Researcher: The target is Gap3 from Streptococcus.

Target sequence: MTKQLISEIYWNEIRKGENYLYGSQIKFQEDLVNFYNPQLASGKPIVTFKSRTNYQGDRHSPDLPILIQGNRYLLEYQIDAVPANSFFLQLDFFNRQAEQIESIVLRNSGESFIFPKDTFTYTLTLMSAGCQSVTYQKFMIYDINDEEKKNHIVENRYLRELLPKDLDLVKNLIEYI

Starting minibinder: QLTRAQRDALQRIYDRLMEPFYEQVEEAGEQGASEADRERMLEDHERFAQQLIQYLRQRLRAQQ

Predicted structure:
Amino acid sequence: MTKQLISEIYWNEIRKGENYLYGSQIKFQEDLVNFYNPQLASGKPIVTFKSRTNYQGDRHSPDLPILIQGNRYLLEYQIDAVPANSFFLQLDFFNRQAEQIESIVLRNSGESFIFPKDTFTYTLTLMSAGCQSVTYQKFMIYDINDEEKKNHIVENRYLRELLPKDLDLVKNLIEYI
Amino acid sequence: QLTRAQRDALQRIYDRLMEPFYEQVEEAGEQGASEADRERMLEDHERFAQQLIQYLRQRLRAQQ
């Protein structure tokens, strides 16, 4: 049984509608974020990460990775709260009609979940369970499927003219037609 | 674990990949493409860009 890291999710900036800003102090540092709000009610979202963005109003890369329906994944995190353990994570899954098809609560690092069938988009929300503050570094999603599989590493060959010209850090990793 | 420079590079690549696709979707709308057709175009472009970024992320980790 192997565990393969798919993505590391960082909180890089404030985005309207995705961060709880009312009464909050949020300090961004190199590799961590300090969130402070002693007035925050339990059950309120602190930050939400998305698997898709809206091209008409939000043209940024999605925070969350592409996952495969029916596969099992493991979520770990480097998040501390005051009081200790006063938060939880919530995954919400939606179909193409934007209807919620499933909601999963994870309370401990290293819990697994199955990516539901018919999922078009999903969100991951850091939720207060009565916290006064949170130190957020990242969370990580791992593929942990017991069946041997390639995890669908897509080795694609690309036309050079379809790719950006400034690929310096990664150009050696791309196979071209 | 990816460095900040690597994460920033992947973000820039995504933005640059998507820019012409957003333009194509807007142009298709100006030429009368249905909302359903434009949404499908957008889905295809987003999937392509995300798959490439996810692939590149895996390759960068393998170099470490």

Modeller: Every structure and outcome here is a computed prediction, and real binding may differ.

Researcher: What does the first trial, R47M+R59K in the binder's second helix, do?

Modeller: Predicted binding is about the same, so the starting design remains the template. Met47 rests against target Ile66, which the arginine only grazed. Lys59 still lies against target Leu173 but loses arginine's hydrogen bond to that backbone. The gain and loss may cancel.

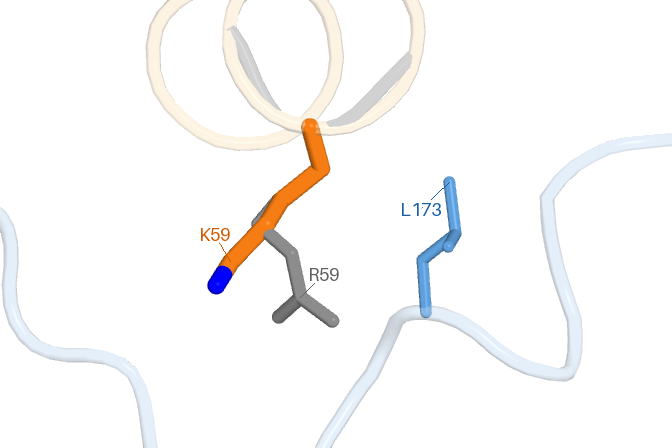
R59K beside target Leu173, with the old side chain gray, the new one orange and target residues blue. Each close-up shows one of several predicted models, with close polar atoms joined by dashes; some don't hold up in repeat predictions, and the text doesn't count them.

Researcher: What about R7E+Q11E in the first helix, with Q54S+R61Q in the second?

Modeller: That is a poorer predicted binder, and it is dropped. In the template, Arg7 touches target Tyr10, Gln11 touches Ser61, Arg61 touches Leu5, and Gln54 sits near Ile66. The variant cannot be placed on the target with confidence, so its contacts cannot tell us which mutation is responsible.

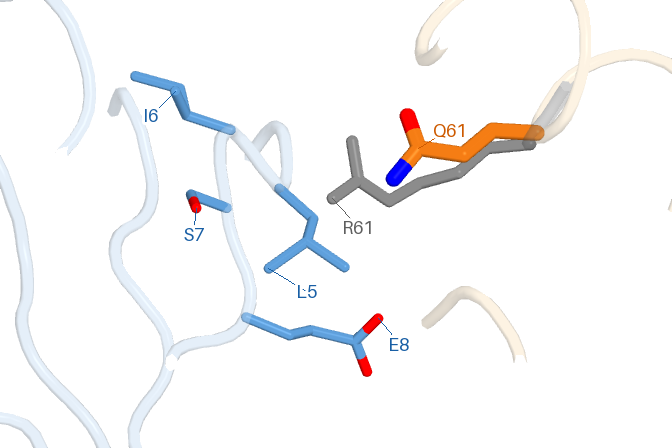
R61Q near target Leu5, Ile6, Ser7 and Glu8, with the variant overlaid on the earlier pose.

Researcher: And Q11E+D15V, both in the first helix?

Modeller: The pair is predicted to strengthen binding greatly and becomes the template. Where Gln11 simply touched target Ser61, Glu11 hydrogen-bonds to both its side chain and its backbone, a natural role for a carboxylate. Asp15 only brushed that target loop, whereas Val15 makes a backbone hydrogen bond to target Tyr55. Binder Met18 also settles against that tyrosine, though binder Glu26 loses its salt bridge to target Arg59. Either mutation, or both, could account for the gain.

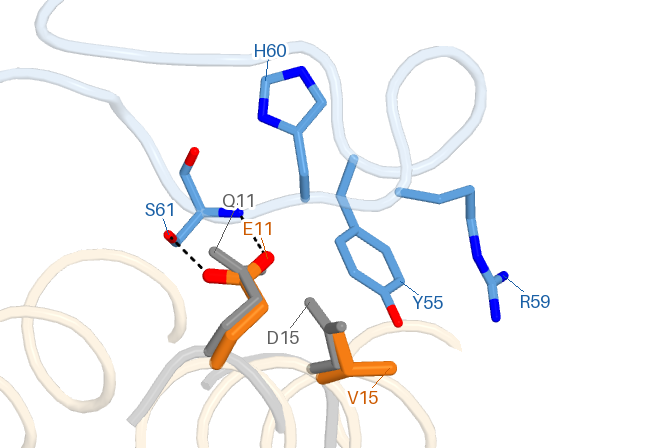
Q11E+D15V with target Tyr55, Arg59, His60 and Ser61.

Researcher: How does A5L+L52F fare, with one mutation in each helix?

Modeller: It leaves predicted binding essentially unchanged, and the template stays. Ala5 had no stable contact, and Leu5 only just reaches target Leu169. Phe52 keeps leucine's contact with target Tyr158 and adds Leu163 and Ile174, while binder Tyr22 loses a hydrogen bond to target Gln56. The extra hydrophobic contact brings no net benefit here.

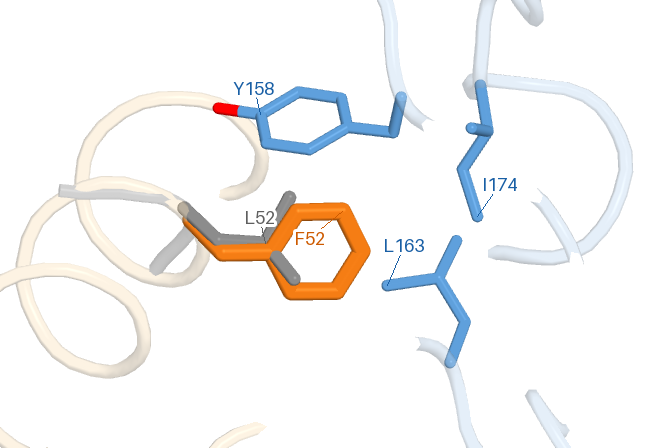
L52F among target Tyr158, Leu163 and Ile174.

Researcher: What happens with Q50H alone, in the second helix?

Modeller: This is a better predicted binder, and His50 is carried forward. Like the glutamine, it lies against target Pro62 and Ile66, but it adds a hydrogen bond to the backbone of Leu64. Binder Gln51 also comes to rest on Ile66. Histidine probably suits this loop because it offers a flat ring for the nonpolar side chains and a nitrogen for the exposed backbone.

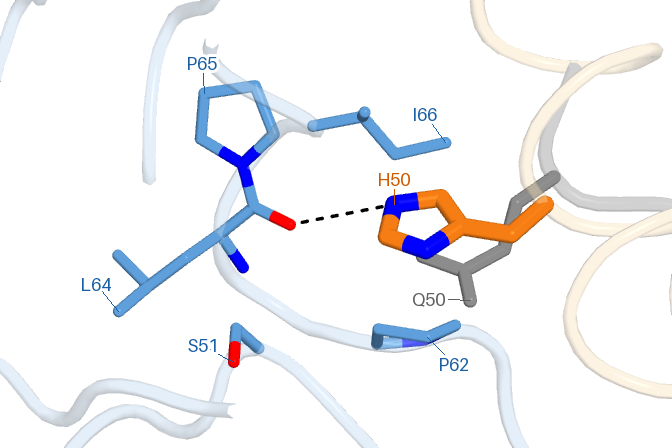
Q50H with target Ser51, Pro62, Leu64, Pro65 and Ile66.

Researcher: Next is E11Q+E19D, in the first helix.

Modeller: Predicted binding holds about level, so neither is kept. Gln11 retains a hydrogen bond to target Ser61 but gives up the one to its backbone, along with the contact with His60. Glu19 hardly reached target Tyr55, while the shorter Asp19 hydrogen-bonds to it and forms a salt bridge with Arg59. One mutation may repay what the other costs.

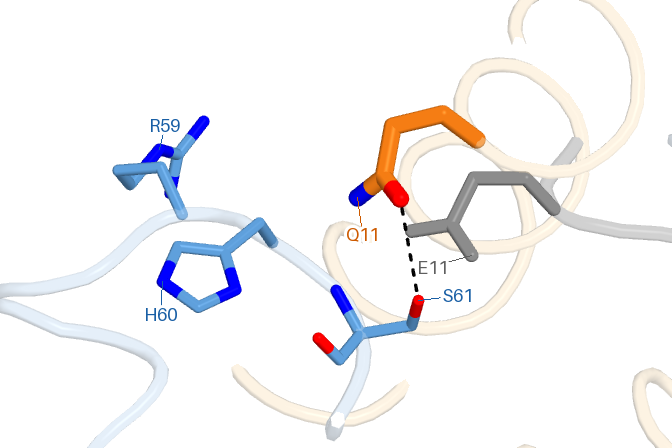
E11Q beside target Arg59, His60 and Ser61.

Researcher: What comes of Q51W+Q54V in the second helix?

Modeller: A much poorer predicted binder, which is discarded. Gln51 lay against target Ile66, and Gln54 touched Pro65 and Ile66 and hydrogen-bonded to the Ile66 backbone. Now the binder shifts, leaving Trp51 only skimming target Val154 and Val54 skimming Ile6. Hydrogen bonds from binder Gln1 and Arg61 disappear too. Valine's side chain cannot replace glutamine's hydrogen bond, and tryptophan may be too bulky, but the trial does not separate these effects.

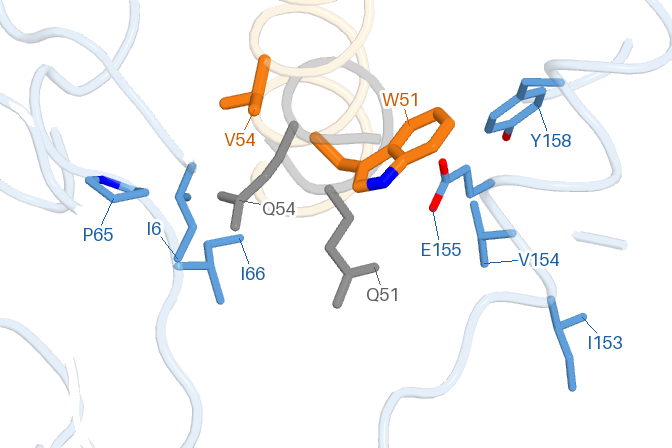
Q51W+Q54V with nearby target residues, including Ile6, Pro65, Ile66 and Val154.

Researcher: And E19D in the first helix, combined with R47Y+Q51L in the second?

Modeller: Together they are predicted to strengthen binding, and all three enter the template. Asp19 again engages target Tyr55 and Arg59, this time with Glu11 intact. Arg47 sat near the like charge of target Arg52, whereas the neutral Tyr47 lies against Ile66 and Tyr158. Leu51 keeps glutamine's contact with Ile66 and reaches target Leu159. Relieved repulsion, better hydrophobic cover and the salt bridge could all contribute.

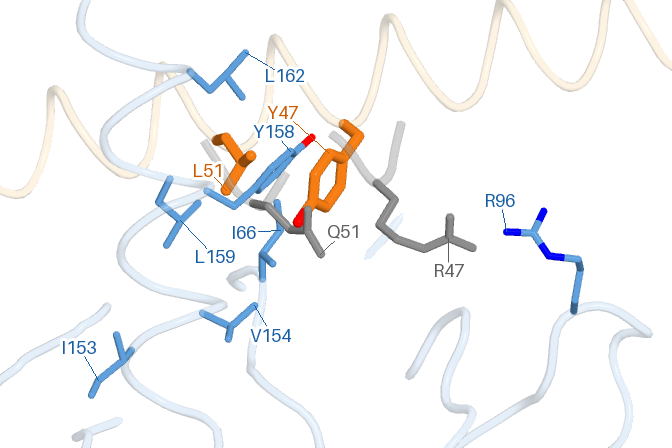
R47Y+Q51L with nearby target residues, including Ile66, Tyr158 and Leu159.

Researcher: What is the effect of R7Y+Y14H in the first helix?

Modeller: It is predicted to weaken binding sharply, so the template stands. Tyr7 keeps arginine's contact with target Tyr10 and adds a hydrogen bond to the Glu8 backbone. Tyr14, however, spanned target Tyr55, His60, Ser61 and Pro62, and the smaller His14 holds only Ser61, albeit with a hydrogen bond to its backbone. Losing that broad aromatic contact is a plausible cause, though position 7 may share the blame.

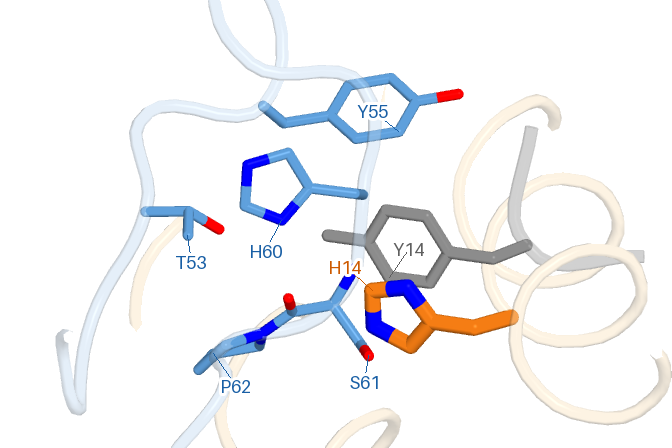
Y14H with target Thr53, Tyr55, His60, Ser61 and Pro62.

Researcher: How about Q1S+P20A+L52Y+R57E, spread along the binder?

Modeller: The result is a better predicted binder and the new template. At the N-terminus, Gln1 had become only loosely engaged, while Ser1 hydrogen-bonds to target Glu8 and Lys138. In the second helix, Leu52 was by now just brushing target Leu167 and Val170, and Tyr52 rests on Ile174. Glu57, like the arginine, makes only glancing contact. Position 20 has no stable contact either way, although alanine may steady the first helix better than proline. No single mutation can take the credit.

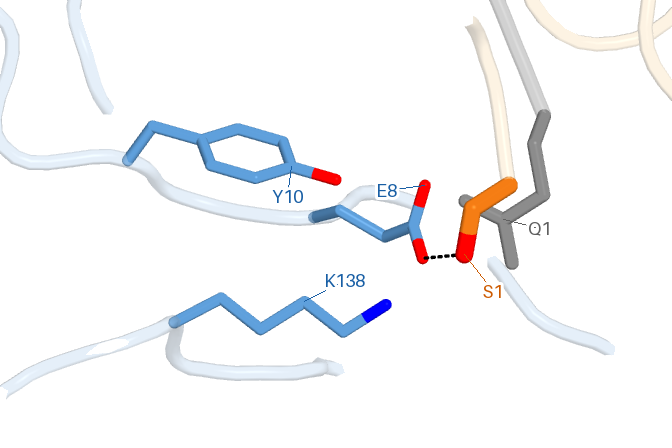
Q1S with target Glu8, Tyr10 and Lys138.

Researcher: What does Q24L+D44E do, one in each helix?

Modeller: It makes no appreciable difference to predicted binding and is not adopted. Gln24 was at the fringe of target Pro164 and Asp166, and Leu24 has no lasting contact. Neither acid at position 44 engages the target, so the interface has little to gain or lose.

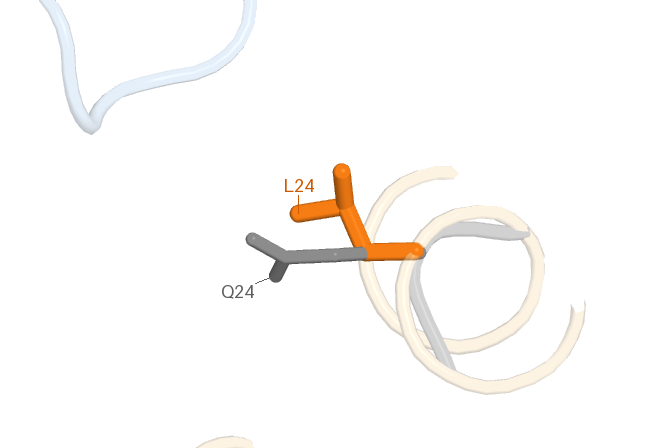
Q24L with the old binder overlaid on the new pose and no target residue near enough to draw.

Researcher: And R7M+Y14H+L17A, all in the first helix?

Modeller: Binding is predicted to weaken greatly, and the set is rejected. Met7 loses arginine's contact with target Tyr10, and His14 again keeps only Ser61 of tyrosine's partners. The binder moves, so Ala17 meets target Val170 where leucine grazed Leu167, and binder Arg61 loses its hydrogen bond to the target's Ile6 backbone. This reinforces the case for Tyr14, but both His14 variants also replace Arg7.

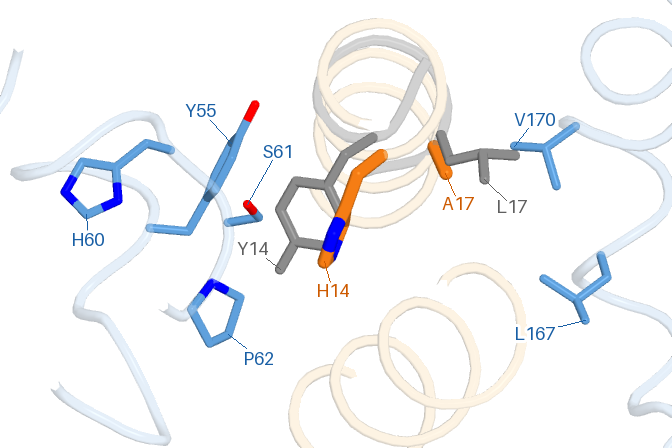
Y14H+L17A with target Tyr55, His60, Ser61, Pro62, Leu167 and Val170.

Researcher: What about S1Q+R7Y+F48Y, at the N-terminus and in both helices?

Modeller: This variant is a far poorer predicted binder and is set aside. In the template, Ser1 bonds to target Glu8 and Lys138, Arg7 lies on Tyr10, and Phe48 sits against Tyr158 and Leu163. No reliable placement emerges for the variant, so the new contacts are unknown. An added hydroxyl at position 48 might fit that hydrophobic spot badly, but Arg7 is also missing again.

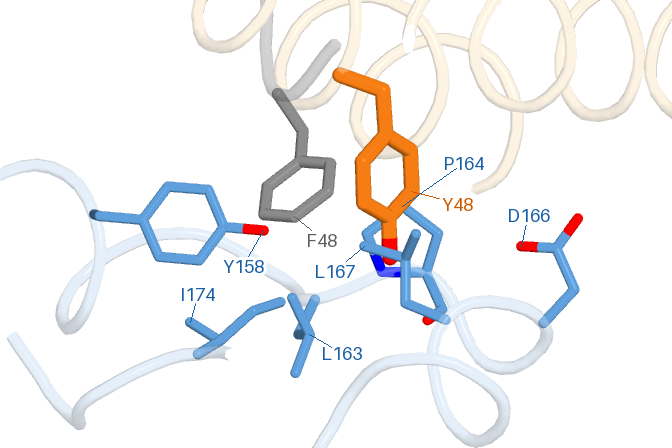
F48Y near target residues including Tyr158 and Leu163, with the variant overlaid on the earlier pose.

Researcher: How does M18F+F21M+Q24F in the first helix fare, with Y47R in the second?

Modeller: It is predicted to weaken binding substantially, so the template is retained. Phe18 touches target Tyr55 as methionine did, and Arg47 touches Ile66 as tyrosine did. Position 21 stays marginal, and Phe24 has no stable contact. Binder Val15 loses its backbone hydrogen bond to target Tyr55, and Arg47 may bring back charge repulsion, but the contacts hardly explain so large a drop.

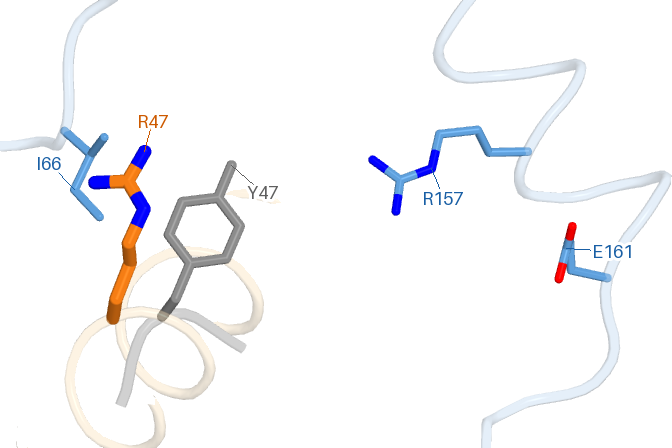
Y47R with target Ile66, Arg157 and Glu161.

Researcher: And V15E+Y47D, one in each helix?

Modeller: The pair gives a poorer predicted binder and is not kept. Glu15 lacks valine's backbone hydrogen bond and only skirts target Tyr55 and Arg59. Asp47 trades tyrosine's contact with target Ile66 for a salt bridge to Arg52, but binder Glu46 loses its own bridge to that arginine. The new acid seems merely to take over an existing interaction while giving up hydrophobic contact.

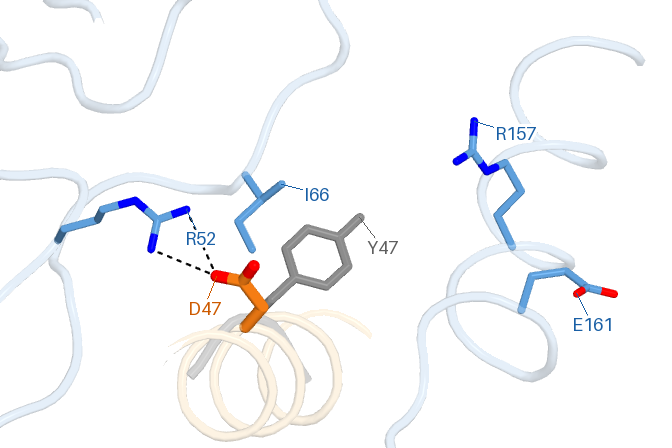
Y47D with target Arg52, Ile66, Arg157 and Glu161.

Researcher: Which design comes out best overall?

Modeller: The template carrying Q1S+Q11E+D15V+E19D+P20A+R47Y+Q50H+Q51L+L52Y+R57E. It is a far better predicted binder than the start, with a confidently modelled interface.

Final sequence: SLTRAQRDALERIYVRLMDAFYEQVEEAGEQGASEADRERMLEDHEYFAHLYIQYLEQRLRAQQ

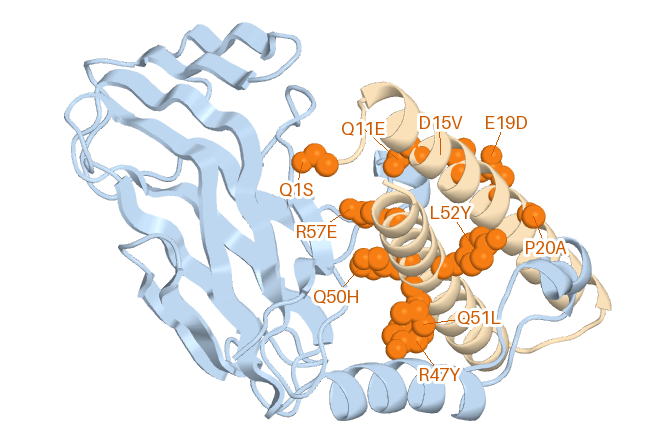
The final complex, with the target pale blue, the binder pale orange and side chains that differ from the start as orange spheres.

Researcher: So what does this target want from a binder?

Modeller: On the first helix, the predictions favor close cover of the target from Tyr55 to Pro62. That means a large aromatic at binder position 14, valine rather than an acid at 15, Met18 and Tyr22 against target Tyr55, and acids at 11 and 19 to engage Ser61 and Arg59.

On the second helix, they favor hydrophobic or aromatic side chains at 47, 48, 51 and 52, covering target Ile66, Tyr158, Leu163 and Ile174. His50, Gln54 and Arg61 supply hydrogen bonds to the target backbone, while Glu43 and Glu46 pair with target Arg96 and Arg52. At the N-terminus, a small polar serine reaches target Glu8 and Lys138.

The predictions argue against replacing Arg7, shrinking Tyr14, placing a charge at 47, or combining a bulky residue at 51 with the loss of Gln54. These cautions all come from combined mutations, so the evidence for any single position is tentative.